The target is molybdenum cofactor biosynthesis protein B.

Target sequence: MTEHSGAEHTVKSVVCWIITVSDTRDESTDTSGKLIRERLESAGHRVALYRIIKNDPAQITEMVEQLKTDTHVQVVIFHGGTGISRKDQTARTLKKLYDEELDGFGELFRMLSYHEIGPYALLSRASAGIISKKLVFSLPGSEHAVRLALEKLILPVLGHAVRQL

Starting nanobody (VHH), numbered sequentially along the chain: EVKLVESGGGLVQPGGSLRLSCAASGSDFTFLTMGWYRQTPGKQRDLVADITLGGTTYYGDSVKGRFTISRDNTKNTVYLQMNSLKPEDTAVYYCYGLSDGDEDYWGQGTQVTVSS

Predicted complex (target, then binder):
Amino acid sequence: MTEHSGAEHTVKSVVCWIITVSDTRDESTDTSGKLIRERLESAGHRVALYRIIKNDPAQITEMVEQLKTDTHVQVVIFHGGTGISRKDQTARTLKKLYDEELDGFGELFRMLSYHEIGPYALLSRASAGIISKKLVFSLPGSEHAVRLALEKLILPVLGHAVRQL
Amino acid sequence: EVKLVESGGGLVQPGGSLRLSCAASGSDFTFLTMGWYRQTPGKQRDLVADITLGGTTYYGDSVKGRFTISRDNTKNTVYLQMNSLKPEDTAVYYCYGLSDGDEDYWGQGTQVTVSS
Repeated sequence: MTEHSGAEHTVKSVVCWIITVSDTRDESTDTSGKLIRERLESAGHRVALYRIIKNDPAQITEMVEQLKTDTHVQVVIFHGGTGISRKDQTARTLKKLYDEELDGFGELFRMLSYHEIGPYALLSRASAGIISKKLVFSLPGSEHAVRLALEKLILPVLGHAVRQL
Repeated sequence: EVKLVESGGGLVQPGGSLRLSCAASGSDFTFLTMGWYRQTPGKQRDLVADITLGGTTYYGDSVKGRFTISRDNTKNTVYLQMNSLKPEDTAVYYCYGLSDGDEDYWGQGTQVTVSS
């Protein structure tokens, strides 16, 4: 049975988590986390959880186990820990945990990022994927990267993408 | 080892101008983004303006049209020209840099006070 699509193209509120991955930030210095919350809420979405965790595979995995069991969250945005250094654990950890990766997200993100930072975009390992029917994004931690991803990629498609899951 | 050193803060009357400067001391790595944030007591730091290595700028809504950010990539230095200052601009202003190793750097902050 299919629902009538015309009535469901109104913007729906999506339940989101924001997970900041940083060894150094706290709530007062996490300006990127504030930006993500503001943009999601401005678009009519609900931020049900905001948390700062360390750049530590065990803590990242624990958040994934929590999102798998939560019955309300639909979208989880990790930001930070996506570089190539050994300390950067988010990309490495999440890539092992996606049920299905959305390869196009990383491709488009790096293409757009190239226009702002040139070849340094190569070193940014932004990604997205599906875990337990929930949409998970992994972004770099800077405000420019977060603004780019949210405004150009995530927010325009978020409601539609969540409905496909 | 690497430090961001701010200068140019101080007391100014409403309608006046200040120019903030921030230079990196230490190693010769490249900042992908440099900028300025400000913080008033009891609030989180807010973006004032930033500028990428490629020259893309962003301004907070409350300062757009009054403040101008620029950078000198050869000196790892960022500048903020603040015109038409208002009492609401009173804050501690922090220099910010994002390294090419994706690490955040913050200055110690400089006070800007706009008061008659």

All structures and binding effects described here are computed predictions, and none has been measured.

## Step 1: Position 50

What happens when D50N turns an aspartate in the nanobody's CDR2 into its neutral amide?

Result: A large predicted loss, so the starting design remains the current lead. Asp50 rests against target His144 and hydrogen-bonds to it, whereas the variant cannot be placed reliably on the target. Asparagine is almost the same size, which suggests that the negative charge or the pattern of hydrogen-bond acceptors matters here.

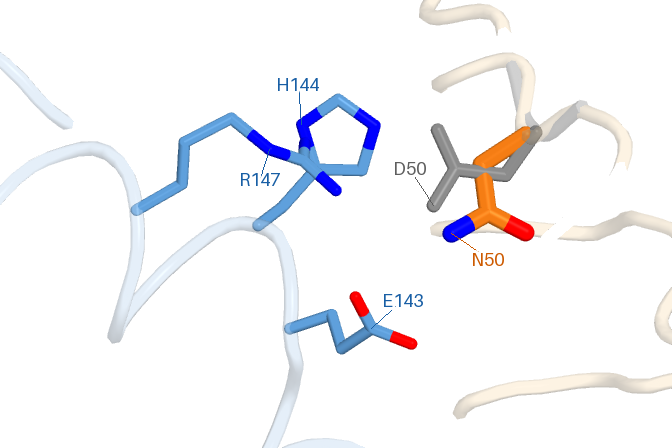
D50N overlaid on the earlier pose near target Glu143, His144 and Arg147, with the old side chain gray, the new one orange and target residues blue. These views use one predicted model apiece and draw its polar contacts as dashes; the discussion ignores those that don't recur across predictions.

## Step 2: Positions 102 and 104

How does CDR3 respond to D102F/D104E, which makes one aspartate aromatic and lengthens another?

Result: The variant is predicted to bind more tightly and becomes the current lead. Binder Asp102 sits near the like charge of target Asp88, while Phe102 lies against target Ile117, Leu123 and Ser124. Glu104 preserves the salt bridge to target Arg25. Elsewhere, binder Asp50 gains a salt bridge to target Arg147, and framework Arg45 meets target Thr31 and the backbone of Ser28.

Trading repulsion for hydrophobic packing is a plausible cause, though the two replacements are not tested separately.

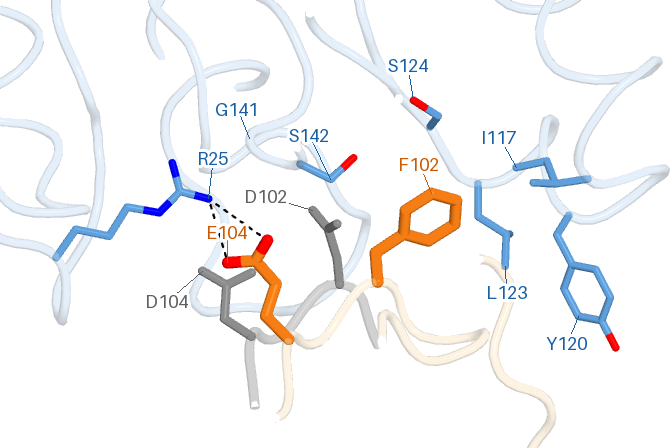
D102F/D104E with target Arg25, Ile117, Leu123 and Ser124.

## Step 3: Position 102

With F102L, what is the effect of leucine in place of the new ring?

Result: This design is far inferior by the score, and Phe102 stays. Leucine still reaches target Leu123 but loses Ile117 and Ser124. Hydrophobicity alone seems insufficient, and the broad, flat ring probably fits this patch better.

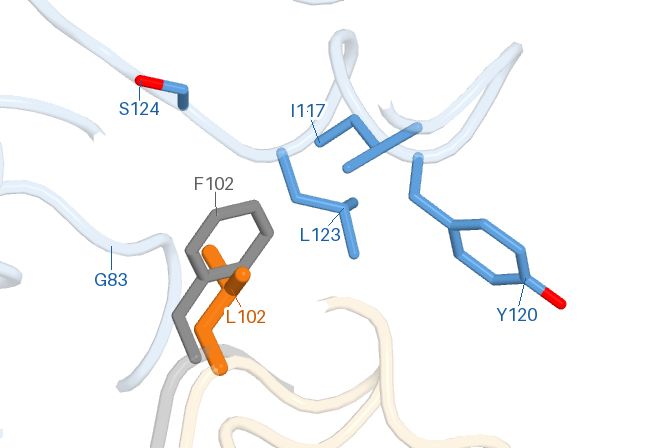
F102L beside target Ile117, Leu123 and Ser124.

## Step 4: Position 58

What does Y58P, a proline for a CDR2 tyrosine, do?

Result: Predicted binding is much weaker, and the replacement is dropped. In the current lead, Tyr58 hydrogen-bonds to target Arg39 and leans on target Arg147. With proline, no dependable binding arrangement emerges. Proline lacks both the hydroxyl and the reach of tyrosine, and it may also distort the backbone.

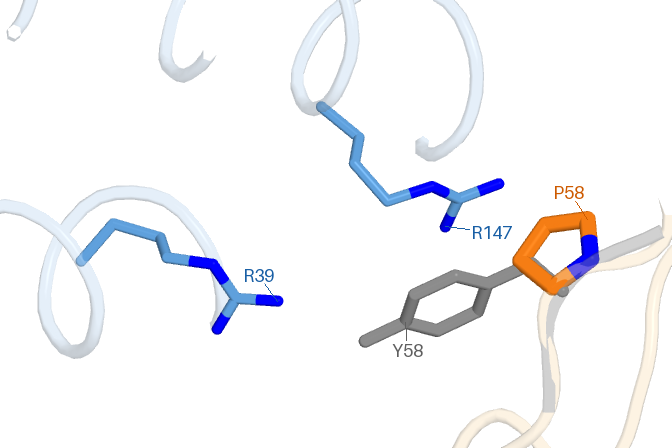
Y58P overlaid on the earlier pose, with target Arg39 and Arg147.

## Step 5: Position 58

How does a flexible, polar side chain fare at the same site, in Y58Q?

Result: A predicted loss, so Tyr58 is retained. Gln58 touches target Arg147 and hydrogen-bonds to it, but the link to target Arg39 is gone. Binder Asp50 also loses its salt bridge to Arg147, and binder Leu98 leaves target Ser142. The new hydrogen bond apparently does not repay these losses.

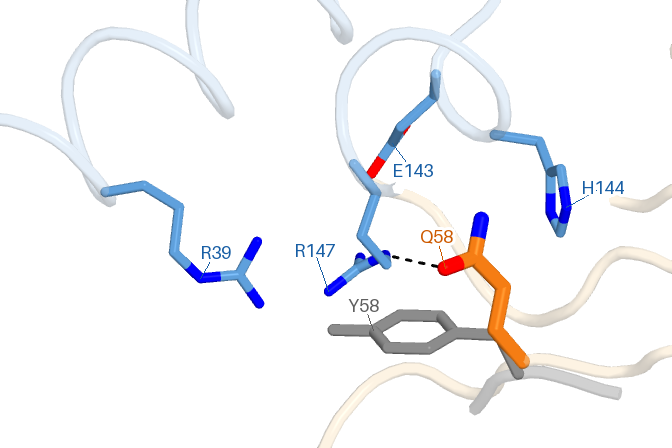
Y58Q with target Arg39, His144 and Arg147.

## Step 6: Positions 56 and 102

What follows from T56V/F102M, which puts valine in CDR2 and methionine in CDR3?

Result: The pair is inferior by the score and is not kept. Val56 settles against target Glu116, which Thr56 only grazes. Met102 keeps target Leu123 but gives up Ile117 and Ser124, and binder Leu98 loses target Ser142. The resemblance to F102L points toward the missing ring, although valine may also play a part.

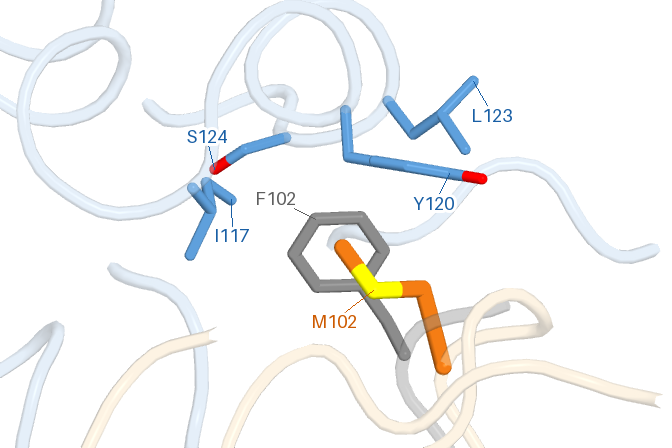
F102M among target Ile117, Tyr120, Leu123 and Ser124.

## Step 7: Position 33

What comes of T33Y, which places a large aromatic side chain in CDR1?

Result: The score is essentially unchanged, and the current lead stands. Thr33 hardly reaches target His144, while Tyr33 contacts both it and target Ile117. Binder Asp50 gains a hydrogen bond to His144, but binder Leu98 loses target Ser142. These changes may offset one another, since added contacts need not improve a design.

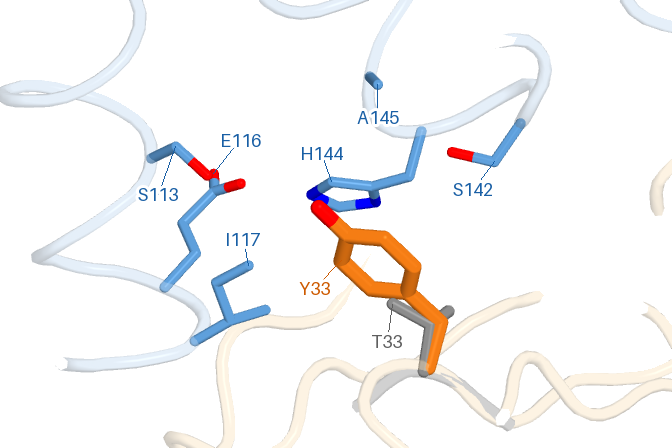
T33Y near target Ile117, Ser142 and His144.

## Step 8: Position 32

How does the design respond when L32G removes a CDR1 side chain?

Result: It is predicted to bind much more weakly, so Leu32 remains. The leucine nestles against target Ile117 and Tyr120, and without it the modelled complex is uncertain. Glycine probably leaves this hydrophobic surface uncovered and may loosen the loop as well.

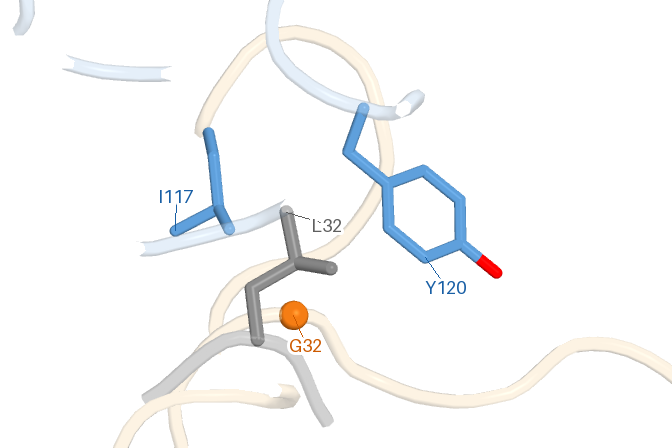
L32G with target Ile117 and Tyr120.

## Step 9: Position 53

What if L53K puts a long, positively charged side chain in CDR2?

Result: The predicted loss is large, and the current lead is unchanged. Leu53 lies against target Tyr120, while the lysine variant has no trustworthy placement. A branched, nonpolar side chain likely suits that ring better than a charge that is costly to shield from water.

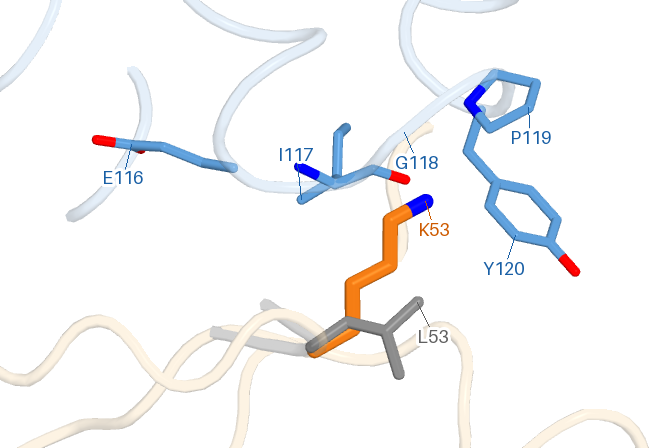
L53K overlaid on the earlier pose, near target Glu116, Ile117 and Tyr120.

## Step 10: Positions 52 and 56

What is the effect of T52S/T56V, which replaces two CDR2 threonines?

Result: Predicted binding is about the same, and the pair is not adopted. Like threonine, Ser52 touches target Glu116 and hydrogen-bonds to its backbone, but it no longer reaches target His144. Val56 makes fuller contact with Glu116. Binder Arg45 loses target Ser28 and Thr31, and binder Phe102 loses target Ser124. The hydroxyl at position 52 may matter more than the methyl group.

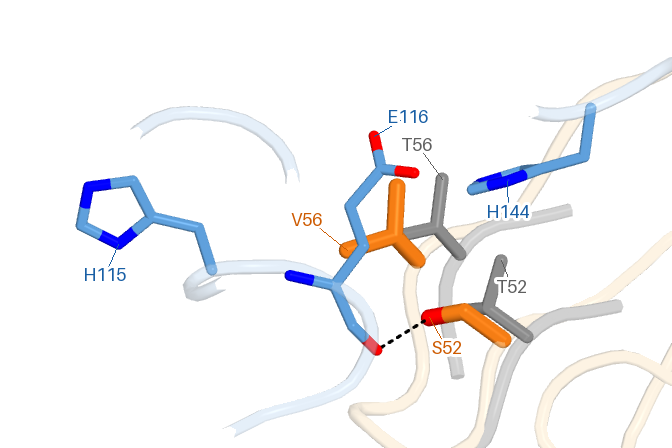
T52S/T56V with target His115, Glu116 and His144.

## Step 11: Positions 53 and 104

How does L53V/E104S, shortening side chains in both CDR2 and CDR3, turn out?

Result: By the score it is far inferior, and neither replacement is kept. The current lead has Leu53 against target Tyr120 and Glu104 paired with target Arg25, but the variant's position on the target is unresolved. Valine may fall short of the ring, and serine cannot form a salt bridge. Either or both could be responsible.

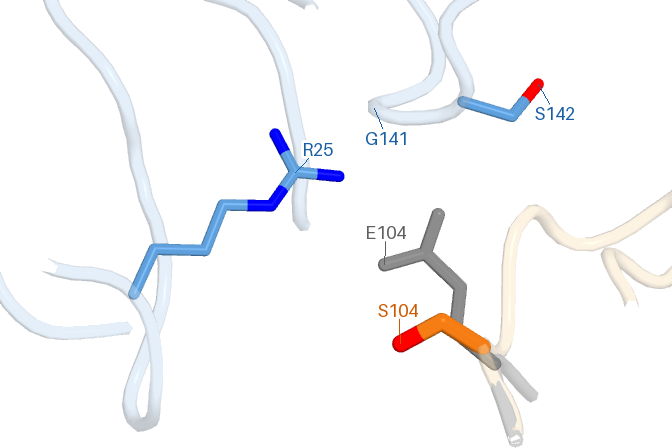
E104S overlaid on the earlier pose, with target Arg25, Gly141 and Ser142.

## Step 12: Positions 33 and 58

What happens with T33I/Y58E, which adds a hydrophobic residue to CDR1 and an acid to CDR2?

Result: Weaker binding is predicted, so the current lead holds. Ile33 meets target His144 more fully than threonine does. Glu58 forms a salt bridge with target Arg147 but lacks tyrosine's bond to target Arg39. Meanwhile, binder Asp50 loses its own bridge to Arg147, and binder Leu98 loses target Ser142. The acids may compete for the arginine, though this step cannot separate the two replacements.

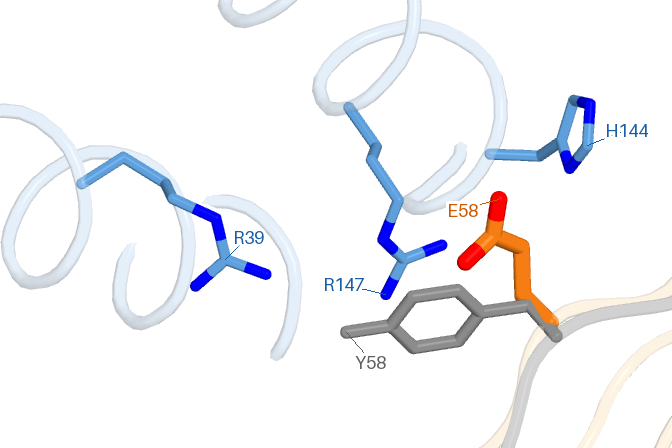
Y58E beside target Arg39, His144 and Arg147.

## Step 13: Position 52

How does an imidazole ring in place of a CDR2 threonine, T52H, affect the design?

Result: It brings a large predicted loss and is discarded. Thr52 fits against target Glu116 and His144, hydrogen-bonding to the Glu116 backbone. The histidine variant yields no convincing complex, perhaps because the ring crowds this space and cannot reproduce the hydroxyl's bond.

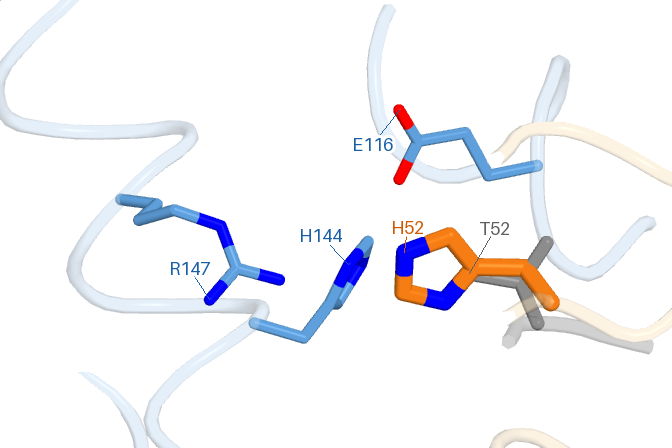
T52H with target Glu116, His144 and Arg147.

## Step 14: Positions 30 and 58

What does T30S/Y58Q do, pairing the CDR2 glutamine with a smaller CDR1 residue?

Result: The variant is inferior to the current lead by the score and is set aside. Thr30 only brushes target Tyr120, and Ser30 has no consistent partner. Gln58 contacts and hydrogen-bonds to target His144 and Arg147. As in step 5, however, the bond to target Arg39 disappears, along with binder Asp50's salt bridge and binder Leu98's contact with target Ser142. The repeated pattern implicates the replacement of Tyr58.

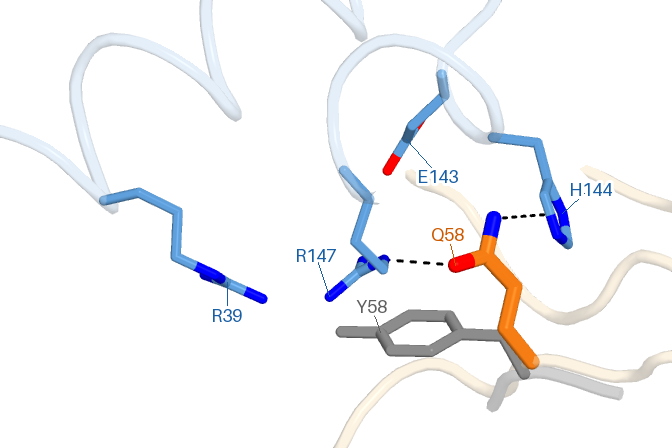
Y58Q near target Arg39, Glu143, His144 and Arg147.

## Step 15: Positions 52 and 54

What follows when T52S/G54R trims one CDR2 residue and greatly enlarges another?

Result: A predicted gain, making this the current lead. Ser52 keeps the hydrogen bond to the backbone of target Glu116 while losing target His144. Arg54 retains glycine's backbone bond to Glu116, packs against that residue and adds a hydrogen bond to the backbone of target Tyr114. Binder Leu53 gains target Ile117, although binder Arg45 loses its bond to target Ser28 and binder Phe102 loses target Ser124.

A long, positive side chain beside an acid is a reasonable explanation, but G54R is never tried alone.

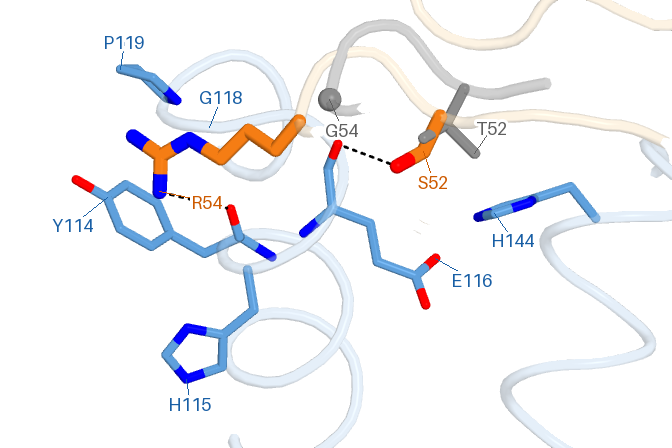
T52S/G54R with target Tyr114, Glu116 and His144.

## Step 16: Position 33

How does T33I fare as the only replacement in the current lead?

Result: It is superior by the score and is carried forward. Thr33 scarcely touches target His144, whereas Ile33 packs against it, probably filling the space better while keeping threonine's branched shape. This suggests that Y58E drives the loss in step 12, although the surrounding sequence now differs.

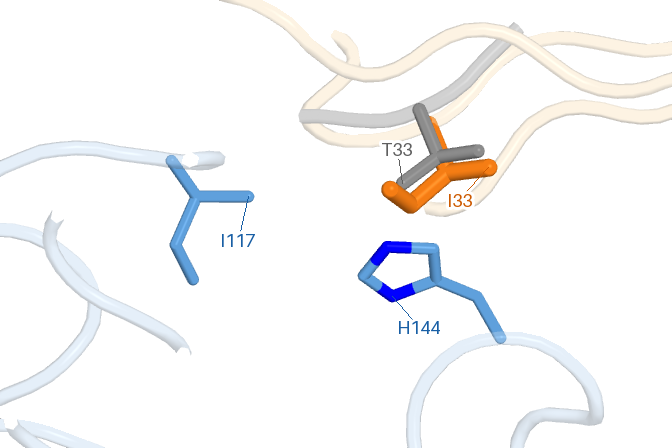
T33I beside target Ile117 and His144.

## Step 17: Positions 52 and 58

What happens when S52G/Y58P brings both glycine and proline into CDR2?

Result: The variant is predicted to bind far more weakly and is not kept. Gly52 loses serine's hydrogen bond to target Glu116, and Pro58 holds neither target Arg39 nor Arg147. In the framework, Tyr37 loses its hydrogen bond to target Glu143, Leu47 its contact with that residue, and Asp46 its salt bridge to target Lys34.

Binder Ile33, Arg54 and Glu104 gain packing with target Ile117, Tyr114 and Ser142, respectively, which evidently does not compensate. Proline alone is damaging in step 4, but glycine's share is unknown.

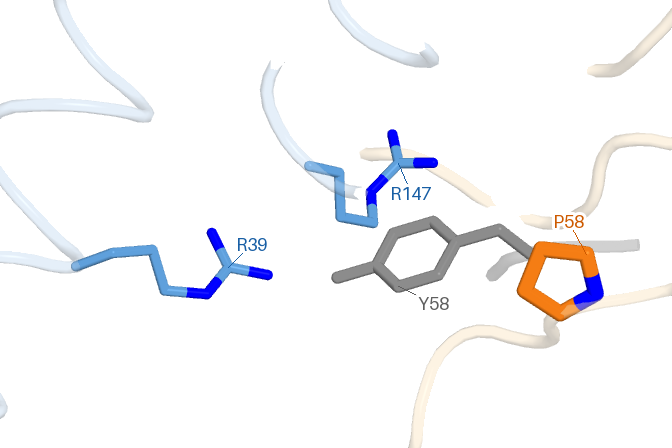
Y58P with target Arg39 and Arg147.

## The resulting design

The best design overall comes from step 16. It carries T33I/T52S/G54R/D102F/D104E, is far superior to the start by the score, and has a confidently predicted interface.

Final sequence: EVKLVESGGGLVQPGGSLRLSCAASGSDFTFLIMGWYRQTPGKQRDLVADISLRGTTYYGDSVKGRFTISRDNTKNTVYLQMNSLKPEDTAVYYCYGLSDGFEEYWGQGTQVTVSS

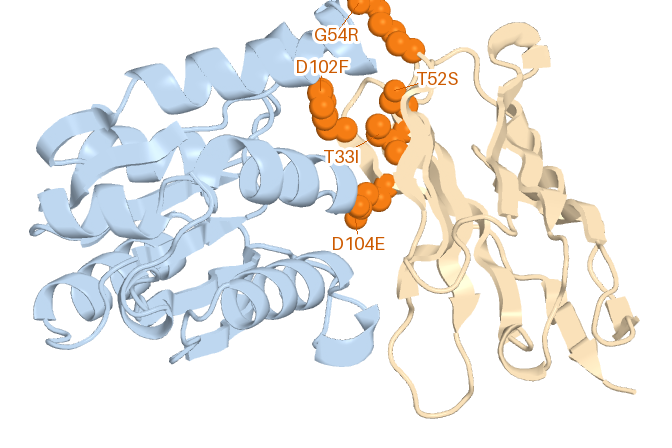
The whole final complex, with the target pale blue, the binder pale orange and side chains that differ from the start as orange spheres.

## What this target wants from a binder

The predictions favor hydrophobic cover for target Ile117, Tyr120 and Leu123, supplied by binder Leu32, Leu53 and Phe102. Designs with phenylalanine at 102 outscore those with leucine or methionine, although Phe102 retains only Leu123 in the final model, so contacts explain that preference only partly. At binder position 33, isoleucine suits target His144, while tyrosine brings no clear benefit.

Around target Glu116, the favored combination is a small hydroxyl side chain at binder position 52 and arginine at 54. The target's basic residues pair with binder acids: Arg147 with Asp50, Arg25 with Glu104, Lys34 with Asp46 and Lys87 with Glu103. Binder Tyr58 spans target Arg39 and Arg147 and is preferred to every alternative tried. Framework Tyr37, Gln44 and Leu47 also contact the target, though their importance is untested.

The predictions argue against neutralizing binder Asp50, stripping the side chain from Leu32, placing histidine at 52 or lysine at 53, and shortening residues 53 and 104 together. They also disfavor replacing Tyr58, especially with proline.